# Side-chain changes in a minibinder against phosphohistidine phosphatase

The target was a phosphohistidine phosphatase from Streptosporangiales.

Target sequence: MGRRMSPSTRTLVVVRHAKAGHEPGLSDPERPLTGRGERDAREAGEHIRKLRPALVLASPSVRTRRTAELLGLDAPVEIERDIYEAFPDDLLGLLRRTDPGVGSLVLVGHNPGVHELVASLTGERVDGFPPGAFAVIELAGPWEEAGAGSGRLVRTYHP

Starting binder sequence: LPSRRRRRRLLLGGRAAYIELALDFIEEYYAEFGPFTLEEIKEAAEDYFDDSIVEKAYEEFLRQ

A model of the two together, with the target as the first chain:
């Protein structure tokens, strides 16, 4: 094996948390996934696992952390407070700070922020981004250069 | 620096700004389809907004 190098391209998987319920008395960050949401998260994980992601970033809410857990990936999961109800510019800032050695990253967040991030990065109109959906985006350069129009939409997945 | 320095993020924060966007969605929905229930608007908005944002915007809509 030769010397380790930073990847020349990066793969980003943008995930909207799976379907969450509502229960009287729970605050928004505490809302759990539904049974359907749990099944959908596991199913999405079967697809995402094939990309062999190196890192998962998730919002601190119960529904995003549980979604990240149920994806069943072999990557460490890091909680990033800045993802909770973030604007695309906040999410881009997070992407730009990603370790250069990470070749593939999963970001688990919320709408509208993640839906808008996909549109911004790719320049493509994605009509909707339902709970449990994900988008695979190839960035042409390093994480620090992530910005509007810097990625190619490889695929989307809807539960 | 920017003459339009009033970016929603800078003034309102993420959640508050998104509640205003959802309120716009609800107002457009009402203008097109008329009266609705909370469950109907949550279903209509599901592909675009987290439920809690829609719920809060709905409360604001009713207060008008």
């Amino acid at each position: 094996m030769g010397r380790r190098m930073s990847p020349s391209t990066r793969t980003l998987v943008v995930v909207r948390h799976a379907k969450a319920g509502h229960e009287p008395g729970l605050s928004d960050p505490e809302r759990p996934l539904t049974g359907r949401g749990e099944r959908d998260a596991r199913e999405a994980g079967e697809h995402i696992r094939k990309l062999r992601p190196a890192l998962v970033l998730a919002s601190p809410s119960v529904r995003t952390r549980r979604t990240a857990e149920l994806l069943g990936l072999d990557a460490p999961v890091e909680i990033e407070r800045d993802i909770y109800e973030a604007f695309p510019d906040d999410l881009l800032g997070l992407l730009r700070r990603t370790d250069p050695g990470v070749g593939s990253l999963v970001l688990v967040g919320h709408n509208p922020g993640v839906h808008e991030l996909v549109a911004s990065l790719t320049g493509e109109r994605v009509d909707g981004f339902p709970p449990g959906a994900f988008a695979v985006i190839e960035l042409a350069g390093p994480w620090e250069e992530a910005g509007a129009g810097s990625g190619r939409l490889v695929r989307t997945y809807h539960p | 620096l920017p003459s339009r320095r009033r970016r929603r993020r800078l003034l309102l924060g993420g959640r508050a700004a998104y509640i205003e966007l959802a309120l716009d969605f609800i107002e457009e929905y009402y203008a097109e389809f008329g009266p609705f229930t909370l469950e109907e608007i949550k279903e209509a908005a599901e592909d675009y907004f987290d439920d809690s944002i829609v719920e809060k915007a709905y409360e604001e809509f009713l207060r008008q």

All structures here were predicted, and every binding outcome was computed from them rather than measured.

## Trial 1: Binder positions 18, 46 and 50

The mutant combining tyrosine 18 to aspartate, glutamate 46 to valine and aspartate 50 to serine looked like a large step backward in predicted binding. It could not be placed reliably on the target. In the parent, here the starting design, Tyr18 had rested against target Phe87 and Pro112, while salt bridges joined Glu46 to target Lys19 and Asp50 to target Arg16 and Arg63. Removing the ring or either acid could have contributed.

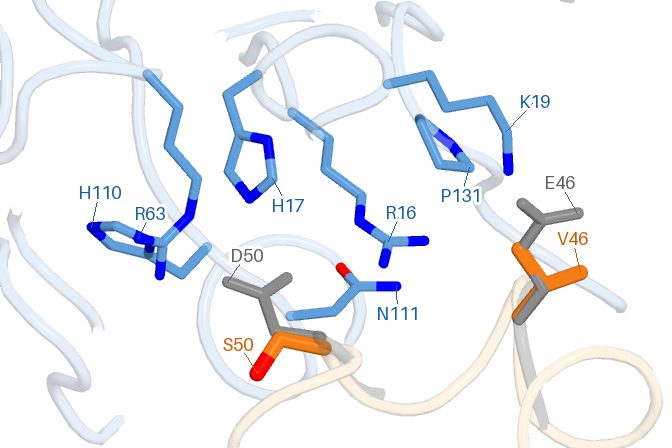
Aspartate 50 to serine and glutamate 46 to valine are overlaid on the parent's pose near target Arg16, Lys19 and Arg63, with old side chains gray, new ones orange and target residues blue. Each close-up shows one of several predicted models, with close polar atoms joined by dashes; some don't hold up in repeat predictions, and the text doesn't count them.

## Trial 2: Binder positions 10, 18 and 52

Introducing leucine 10 to proline, tyrosine 18 to tryptophan and serine 52 to glycine increased predicted affinity. Pro10, in a loop, reached target Phe87, whereas leucine had made no lasting contact. In the first helix, Trp18 gave up tyrosine's hydrogen bond to target Glu116 but gained one to the target's Glu85 backbone and met its Pro88. Gly52 lost serine's hydrogen bond to target Asp28. Fuller coverage of the nonpolar patch may have helped, though no change was isolated. This variant became the parent.

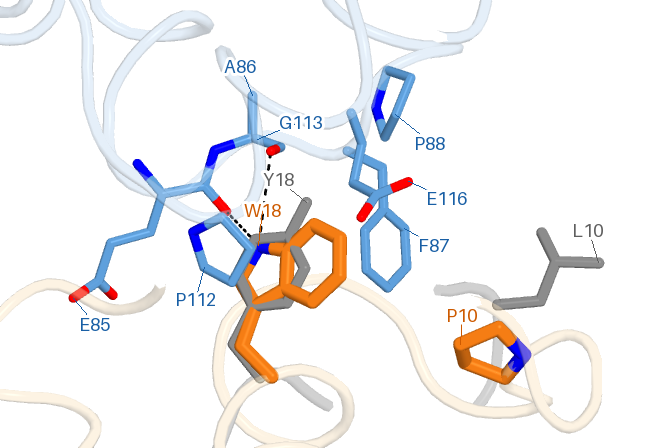
Tyrosine 18 to tryptophan and leucine 10 to proline are shown with target Glu85, Phe87, Pro88 and Pro112.

## Trial 3: Binder positions 5, 12 and 46

With arginine 5 to threonine, leucine 12 to tyrosine and glutamate 46 to aspartate, the modelled complex weakened. Binder position 5 still had no steady partner, and position 12 still only grazed target Phe87. Asp46 kept glutamate's contacts with target Arg16, Lys19 and Pro131. The contacts did not explain the loss, and the parent was retained.

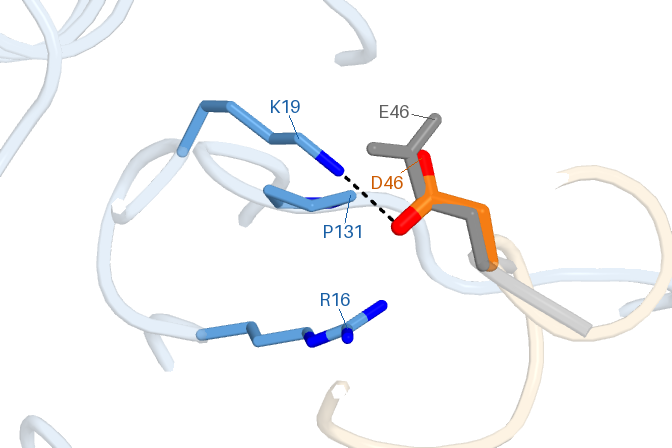
Glutamate 46 to aspartate is shown with target Arg16, Lys19 and Pro131.

## Trial 4: Binder position 55

Changing glutamate 55 to methionine made the design bind far worse in the prediction. From the third helix, Glu55 had formed a salt bridge with target Arg31. Uncharged methionine lay against target His22 instead, apparently a poor substitute for pairing opposite charges. Glutamate stayed.

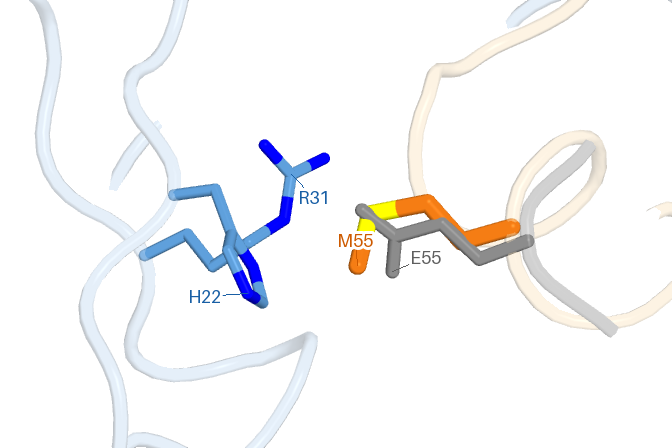
Glutamate 55 to methionine is shown with target His22 and Arg31.

## Trial 5: Binder position 49

Phenylalanine 49 to leucine was predicted to weaken the complex. This loop residue kept its backbone hydrogen bond to target Arg16 and its contact with target Pro112, which binder Leu21 now touched too. A broad aromatic face may suit the proline ring better than a branched side chain does, but the contacts alone did not show why. The change was dropped.

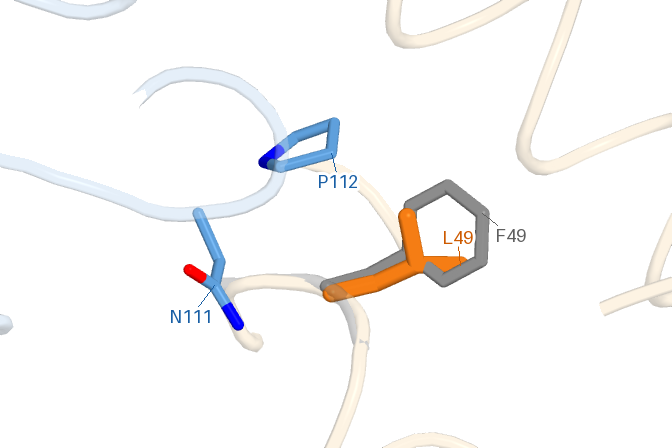
Phenylalanine 49 to leucine is shown with target Asn111 and Pro112.

## Trial 6: Binder position 47

Applied to the parent, aspartate 47 to proline was predicted to benefit binding. The hydrogen bonds from this loop position to target Asn111 and Phe129 used the binder's backbone and survived the swap. Contact with target Gly128 remained, while that with Pro130 disappeared. Since no contact was added, proline may have helped by holding the loop in its bound shape. Pro47 was carried forward.

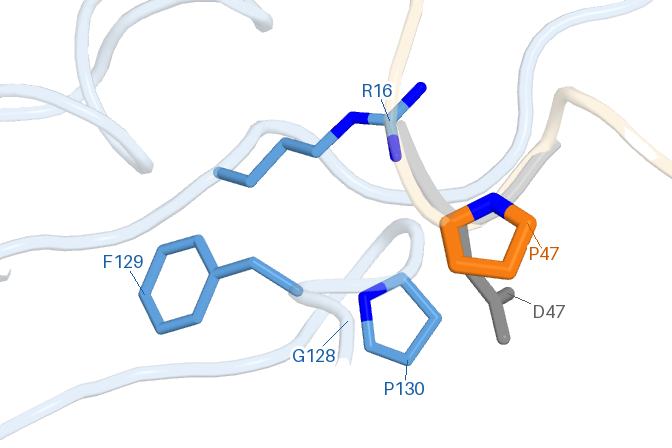
Aspartate 47 to proline is shown with target Gly128, Phe129 and Pro130.

## Trial 7: Binder positions 15, 49 and 51

The mutant carrying arginine 15 to asparagine, phenylalanine 49 to threonine and aspartate 51 to threonine looked like a step backward in the model. Asn15 replaced a salt bridge to target Glu85 with hydrogen bonds and a contact with target Phe87. Thr49 still met target Pro112, Thr51 stayed marginal, and binder Pro47 lost its contact with target Gly128. The missing charge pair or aromatic ring could have been responsible. None of the changes was kept.

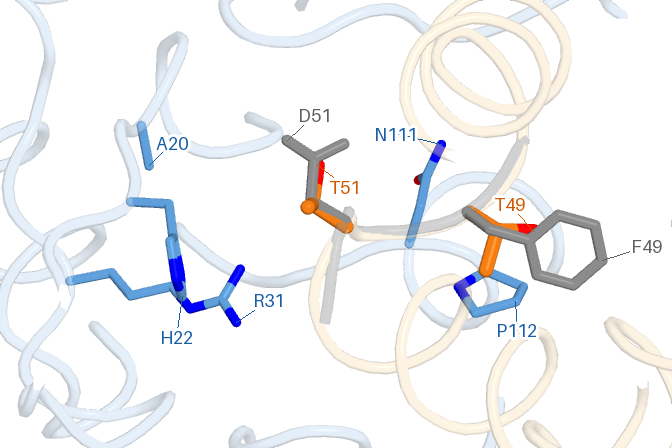
Phenylalanine 49 to threonine and aspartate 51 to threonine are shown with target Ala20, Arg31 and Pro112.

## Trial 8: Binder position 51

Introducing aspartate 51 to lysine sharply decreased computed affinity. Asp51, in the third helix, had only brushed target Ala20 and Arg31. Lysine brought a positive charge close to target Lys19, and binder Pro47 slipped off target Gly128. Repulsion was the likely cause, since charges interact even without close packing. Aspartate was retained.

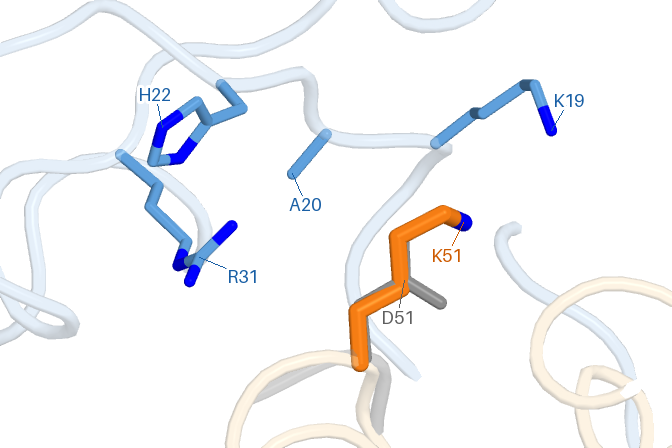
Aspartate 51 to lysine is shown with target Lys19, Ala20 and Arg31.

## Trial 9: Binder position 52

Owing to the change of glycine 52 to glutamate, the predicted complex weakened greatly. Glycine had made only glancing contact with target Asp28 and Arg31. Glutamate pressed against Asp28 and placed its negative charge near both that residue and target Glu85. Crowding an acid among other acids probably explained the loss, and glycine stayed.

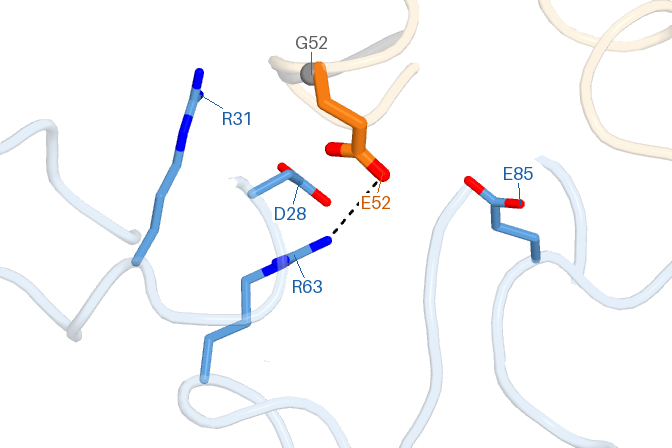
Glycine 52 to glutamate is shown with target Asp28, Arg31 and Glu85.

## Trial 10: Binder position 50

Changing aspartate 50 to glutamate made modelled binding far worse. From its loop, Asp50 had paired with target Arg16 and Arg63 and hydrogen-bonded to target His17, His110 and Asn111. Glutamate kept the salt bridges but lost the hydrogen bond to His110 and the backbone-to-backbone bond with Asn111. Elsewhere, target Arg31 switched from binder Glu55 to Asp51, and binder Arg15 paired with target Asp28. The basic pocket seemed sensitive to length as well as charge, and the parent stood.

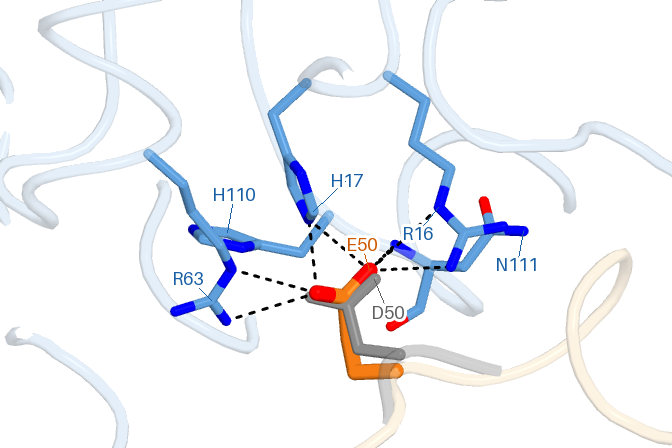
Aspartate 50 to glutamate is shown with target Arg16, His17, Arg63 and His110.

## Trial 11: Binder position 55

Glutamate 55 to proline was predicted to weaken the complex severely. The salt bridge to target Arg31 vanished, and binder Asp50 no longer packed against target His17. Binder Asp51 picked up Arg31 without rescuing the design. Proline may have disturbed the helix, but methionine's similar result pointed to the missing acid as the shared cause. The change was discarded.

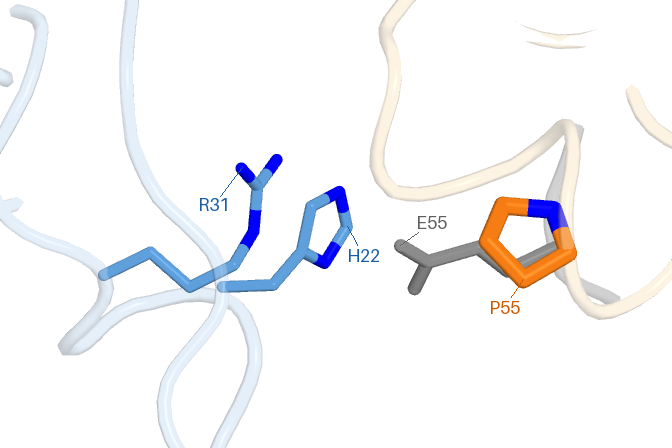
Glutamate 55 to proline is shown with target His22 and Arg31.

## Trial 12: Binder position 46

Applied alone, glutamate 46 to aspartate was predicted to be highly detrimental to binding. This second-helix residue again kept its contacts with target Arg16, Lys19 and Pro131. However, binder Asp51 now paired with target Lys19 and Arg31, while binder Glu55 lost Arg31. The shorter acid may have reached its partner only by shifting the surrounding charge network. Glutamate stayed, and the result suggested that this change had contributed to the loss in trial 3.

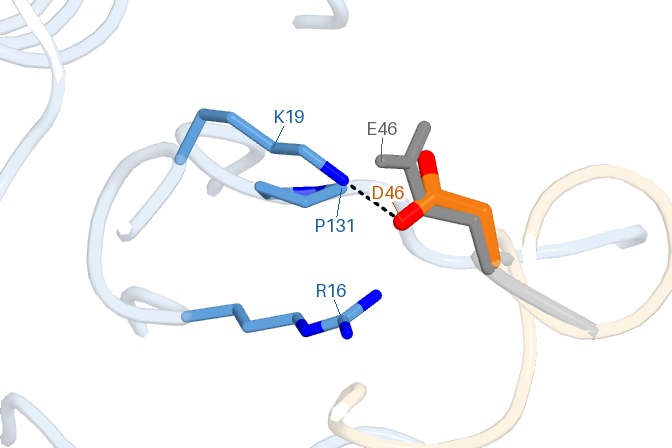
Glutamate 46 to aspartate is shown beside target Arg16, Lys19 and Pro131.

## Trial 13: Binder position 14

The glycine 14 to proline mutant looked like an improvement in predicted binding. Glycine, early in the first helix, had scarcely reached target Phe87, whereas proline settled against it. Giving that aromatic ring a side chain to rest on plausibly accounted for the gain. Pro14 became part of the parent.

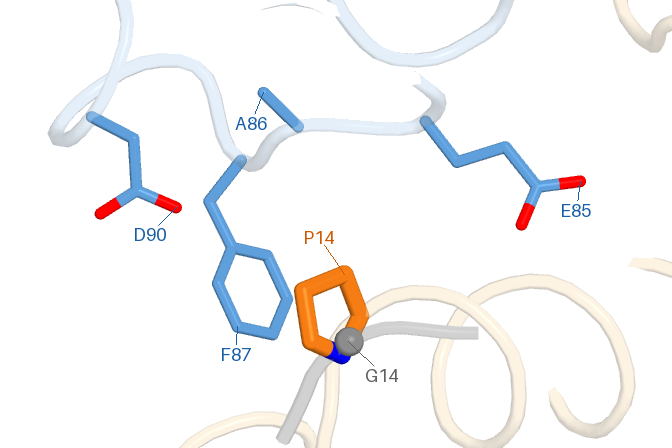
Glycine 14 to proline is shown with target Glu85, Ala86, Phe87 and Asp90.

## Trial 14: Binder positions 15, 46 and 48

Introducing arginine 15 to histidine, glutamate 46 to tyrosine and tyrosine 48 to histidine greatly decreased predicted affinity. No trustworthy bound arrangement emerged. In the parent, Arg15 had paired with target Glu85 and Glu46 with target Lys19, while Tyr48 lay against target His115 and Gly128 and hydrogen-bonded to Asp127. Losing the charge pairs may have mattered, but the effects could not be separated. The parent was kept.

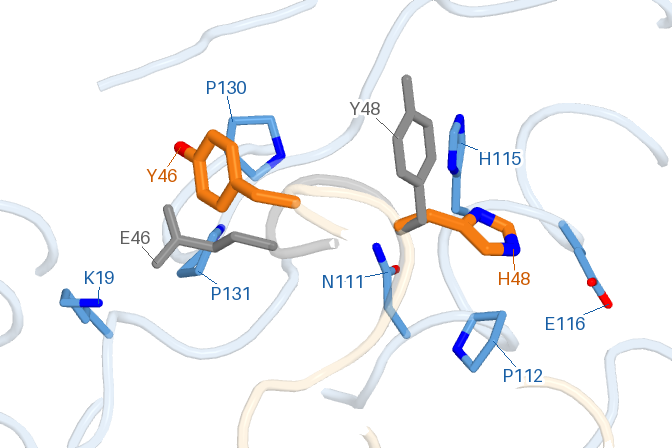
Tyrosine 48 to histidine and glutamate 46 to tyrosine are shown with target Lys19, His115 and Pro131.

## Trial 15: Binder position 7

Changing arginine 7 to alanine made no appreciable difference to computed binding. Neither side chain engaged the target consistently from this loop, which probably explained the tolerance. Binder Trp18 gained a contact with target Glu85 to no evident benefit, and the change was not adopted.

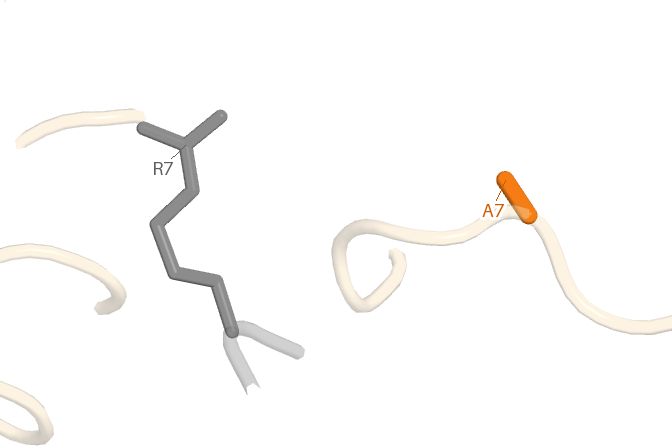
Arginine 7 to alanine is shown with the parent overlaid on the new pose and no target residue close enough to draw.

## Trial 16: Binder position 14

Proline 14 to arginine was predicted to leave the complex about as strong as before. Arginine kept the contact with target Phe87, formed salt bridges with target Asp82 and Asp90, and hydrogen-bonded to the target backbone at Asp82 and Tyr84. The cost of immobilizing a long, charged side chain and stripping away its water may have offset these additions. Proline stayed.

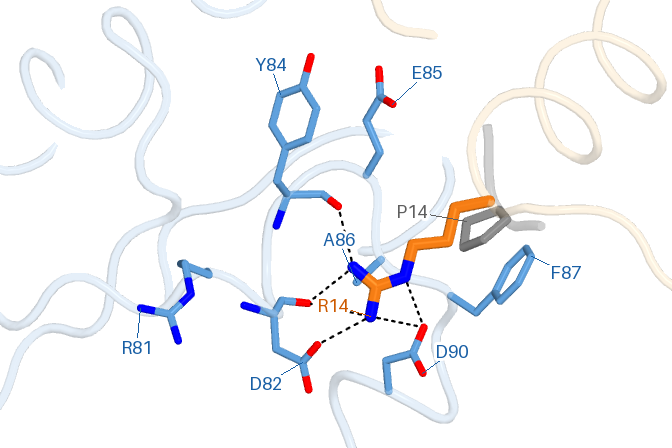
Proline 14 to arginine is shown with target Asp82, Tyr84, Phe87 and Asp90.

## Trial 17: Binder positions 18, 50 and 55

Applied together, tryptophan 18 to tyrosine, aspartate 50 to proline and glutamate 55 to alanine were predicted to be very damaging to binding. The variant's placement was too uncertain to interpret. Tyr18 had been compatible with a bound pose in the starting design, so suspicion fell more on the lost acids, which had paired with target Arg16, Arg63 and Arg31. The parent remained.

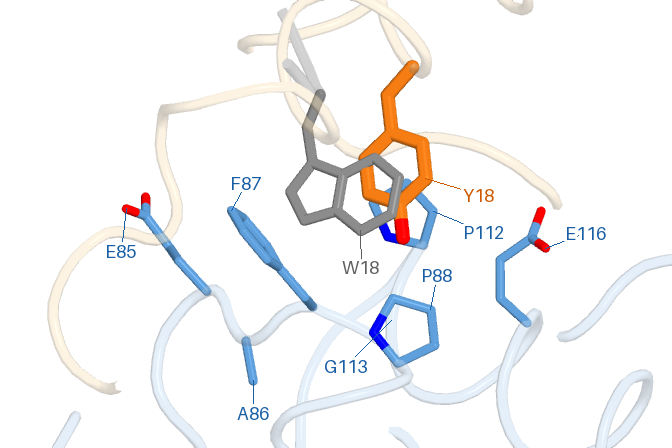
Tryptophan 18 to tyrosine is shown with target Glu85, Phe87, Pro88 and Pro112.

## Trial 18: Binder position 1

Applied to the parent, leucine 1 to tyrosine was predicted to be neutral for binding. The terminal leucine had only skimmed target His115 and Glu116, and tyrosine found no stable partner, so there seemed little to lose or gain. Leucine was kept.

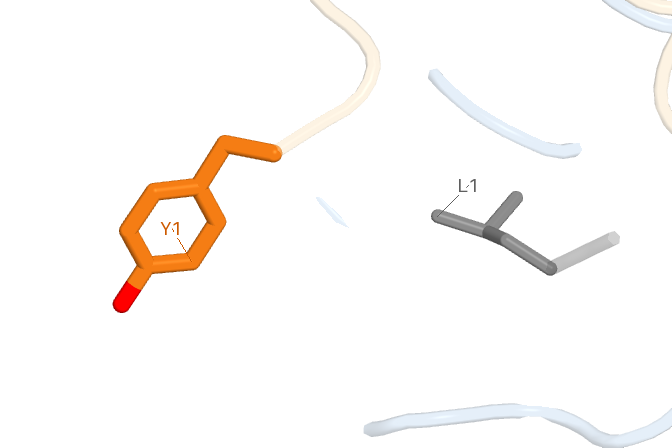
Leucine 1 to tyrosine is shown with the parent overlaid on the new pose and no target residue within drawing range.

## Trial 19: Binder positions 2, 7 and 30

The mutant with proline 2 to arginine, arginine 7 to alanine and tyrosine 30 to histidine looked like a wash in the prediction. These positions, in the opening loop and first helix, had no persistent target contact before or after. The changes were not carried forward.

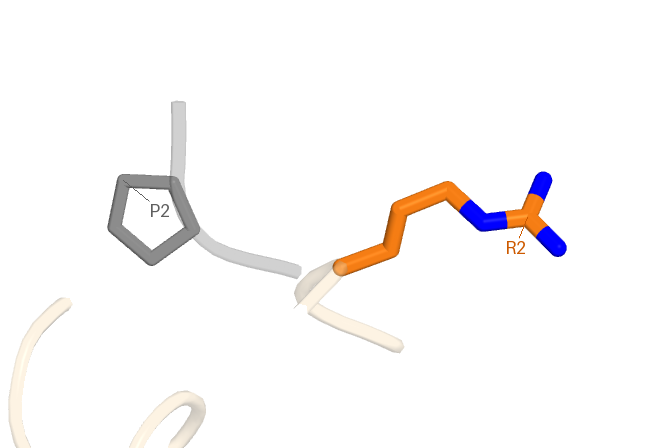
Proline 2 to arginine is shown with the parent overlaid on the new pose and no target residue near enough to draw.

## The resulting design

The best design came from trial 13 and was predicted to bind far better than the start, with a confidently modelled interface. It carried leucine 10 to proline, glycine 14 to proline, tyrosine 18 to tryptophan, aspartate 47 to proline and serine 52 to glycine.

Final binder sequence: LPSRRRRRRPLLGPRAAWIELALDFIEEYYAEFGPFTLEEIKEAAEPYFDDGIVEKAYEEFLRQ

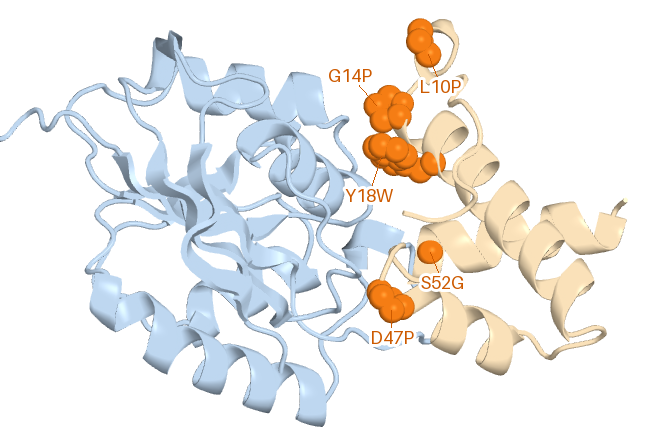
The whole final complex is shown with the target pale blue, the binder pale orange and side chains that differ from the start as orange spheres.

## What this target wants from a binder

The predictions favored precisely placed acids facing the target's basic residues: binder Asp50 against target Arg16 and Arg63, Glu46 against target Lys19, and Glu55 against target Arg31. Length mattered, with the shorter acid preferred at position 50 and the longer at 46. In the loop between those positions, they favored proline at 47 and phenylalanine at 49, the latter against target Pro112. Binder Tyr48 covered target His115, although it was never tested alone.

Around target Phe87, the predictions favored side chains that supplied packing surface. Proline beat glycine at binder position 14, and arginine did about as well as proline. Binder Ala17 and Trp18 also lay on this patch, with Arg15 pairing with target Glu85 beside it. Trp18, Pro10 and Gly52 were supported only as a group.

The predictions argued against removing or resizing the binder's key acids, shrinking its ring at 49 to a smaller side chain, placing a positive charge at 51 near target Lys19, or placing an acid at 52 near target Asp28 and Glu85. Changes at binder positions 1, 2, 7 and 30, which had little or no target contact, offered no predicted gain.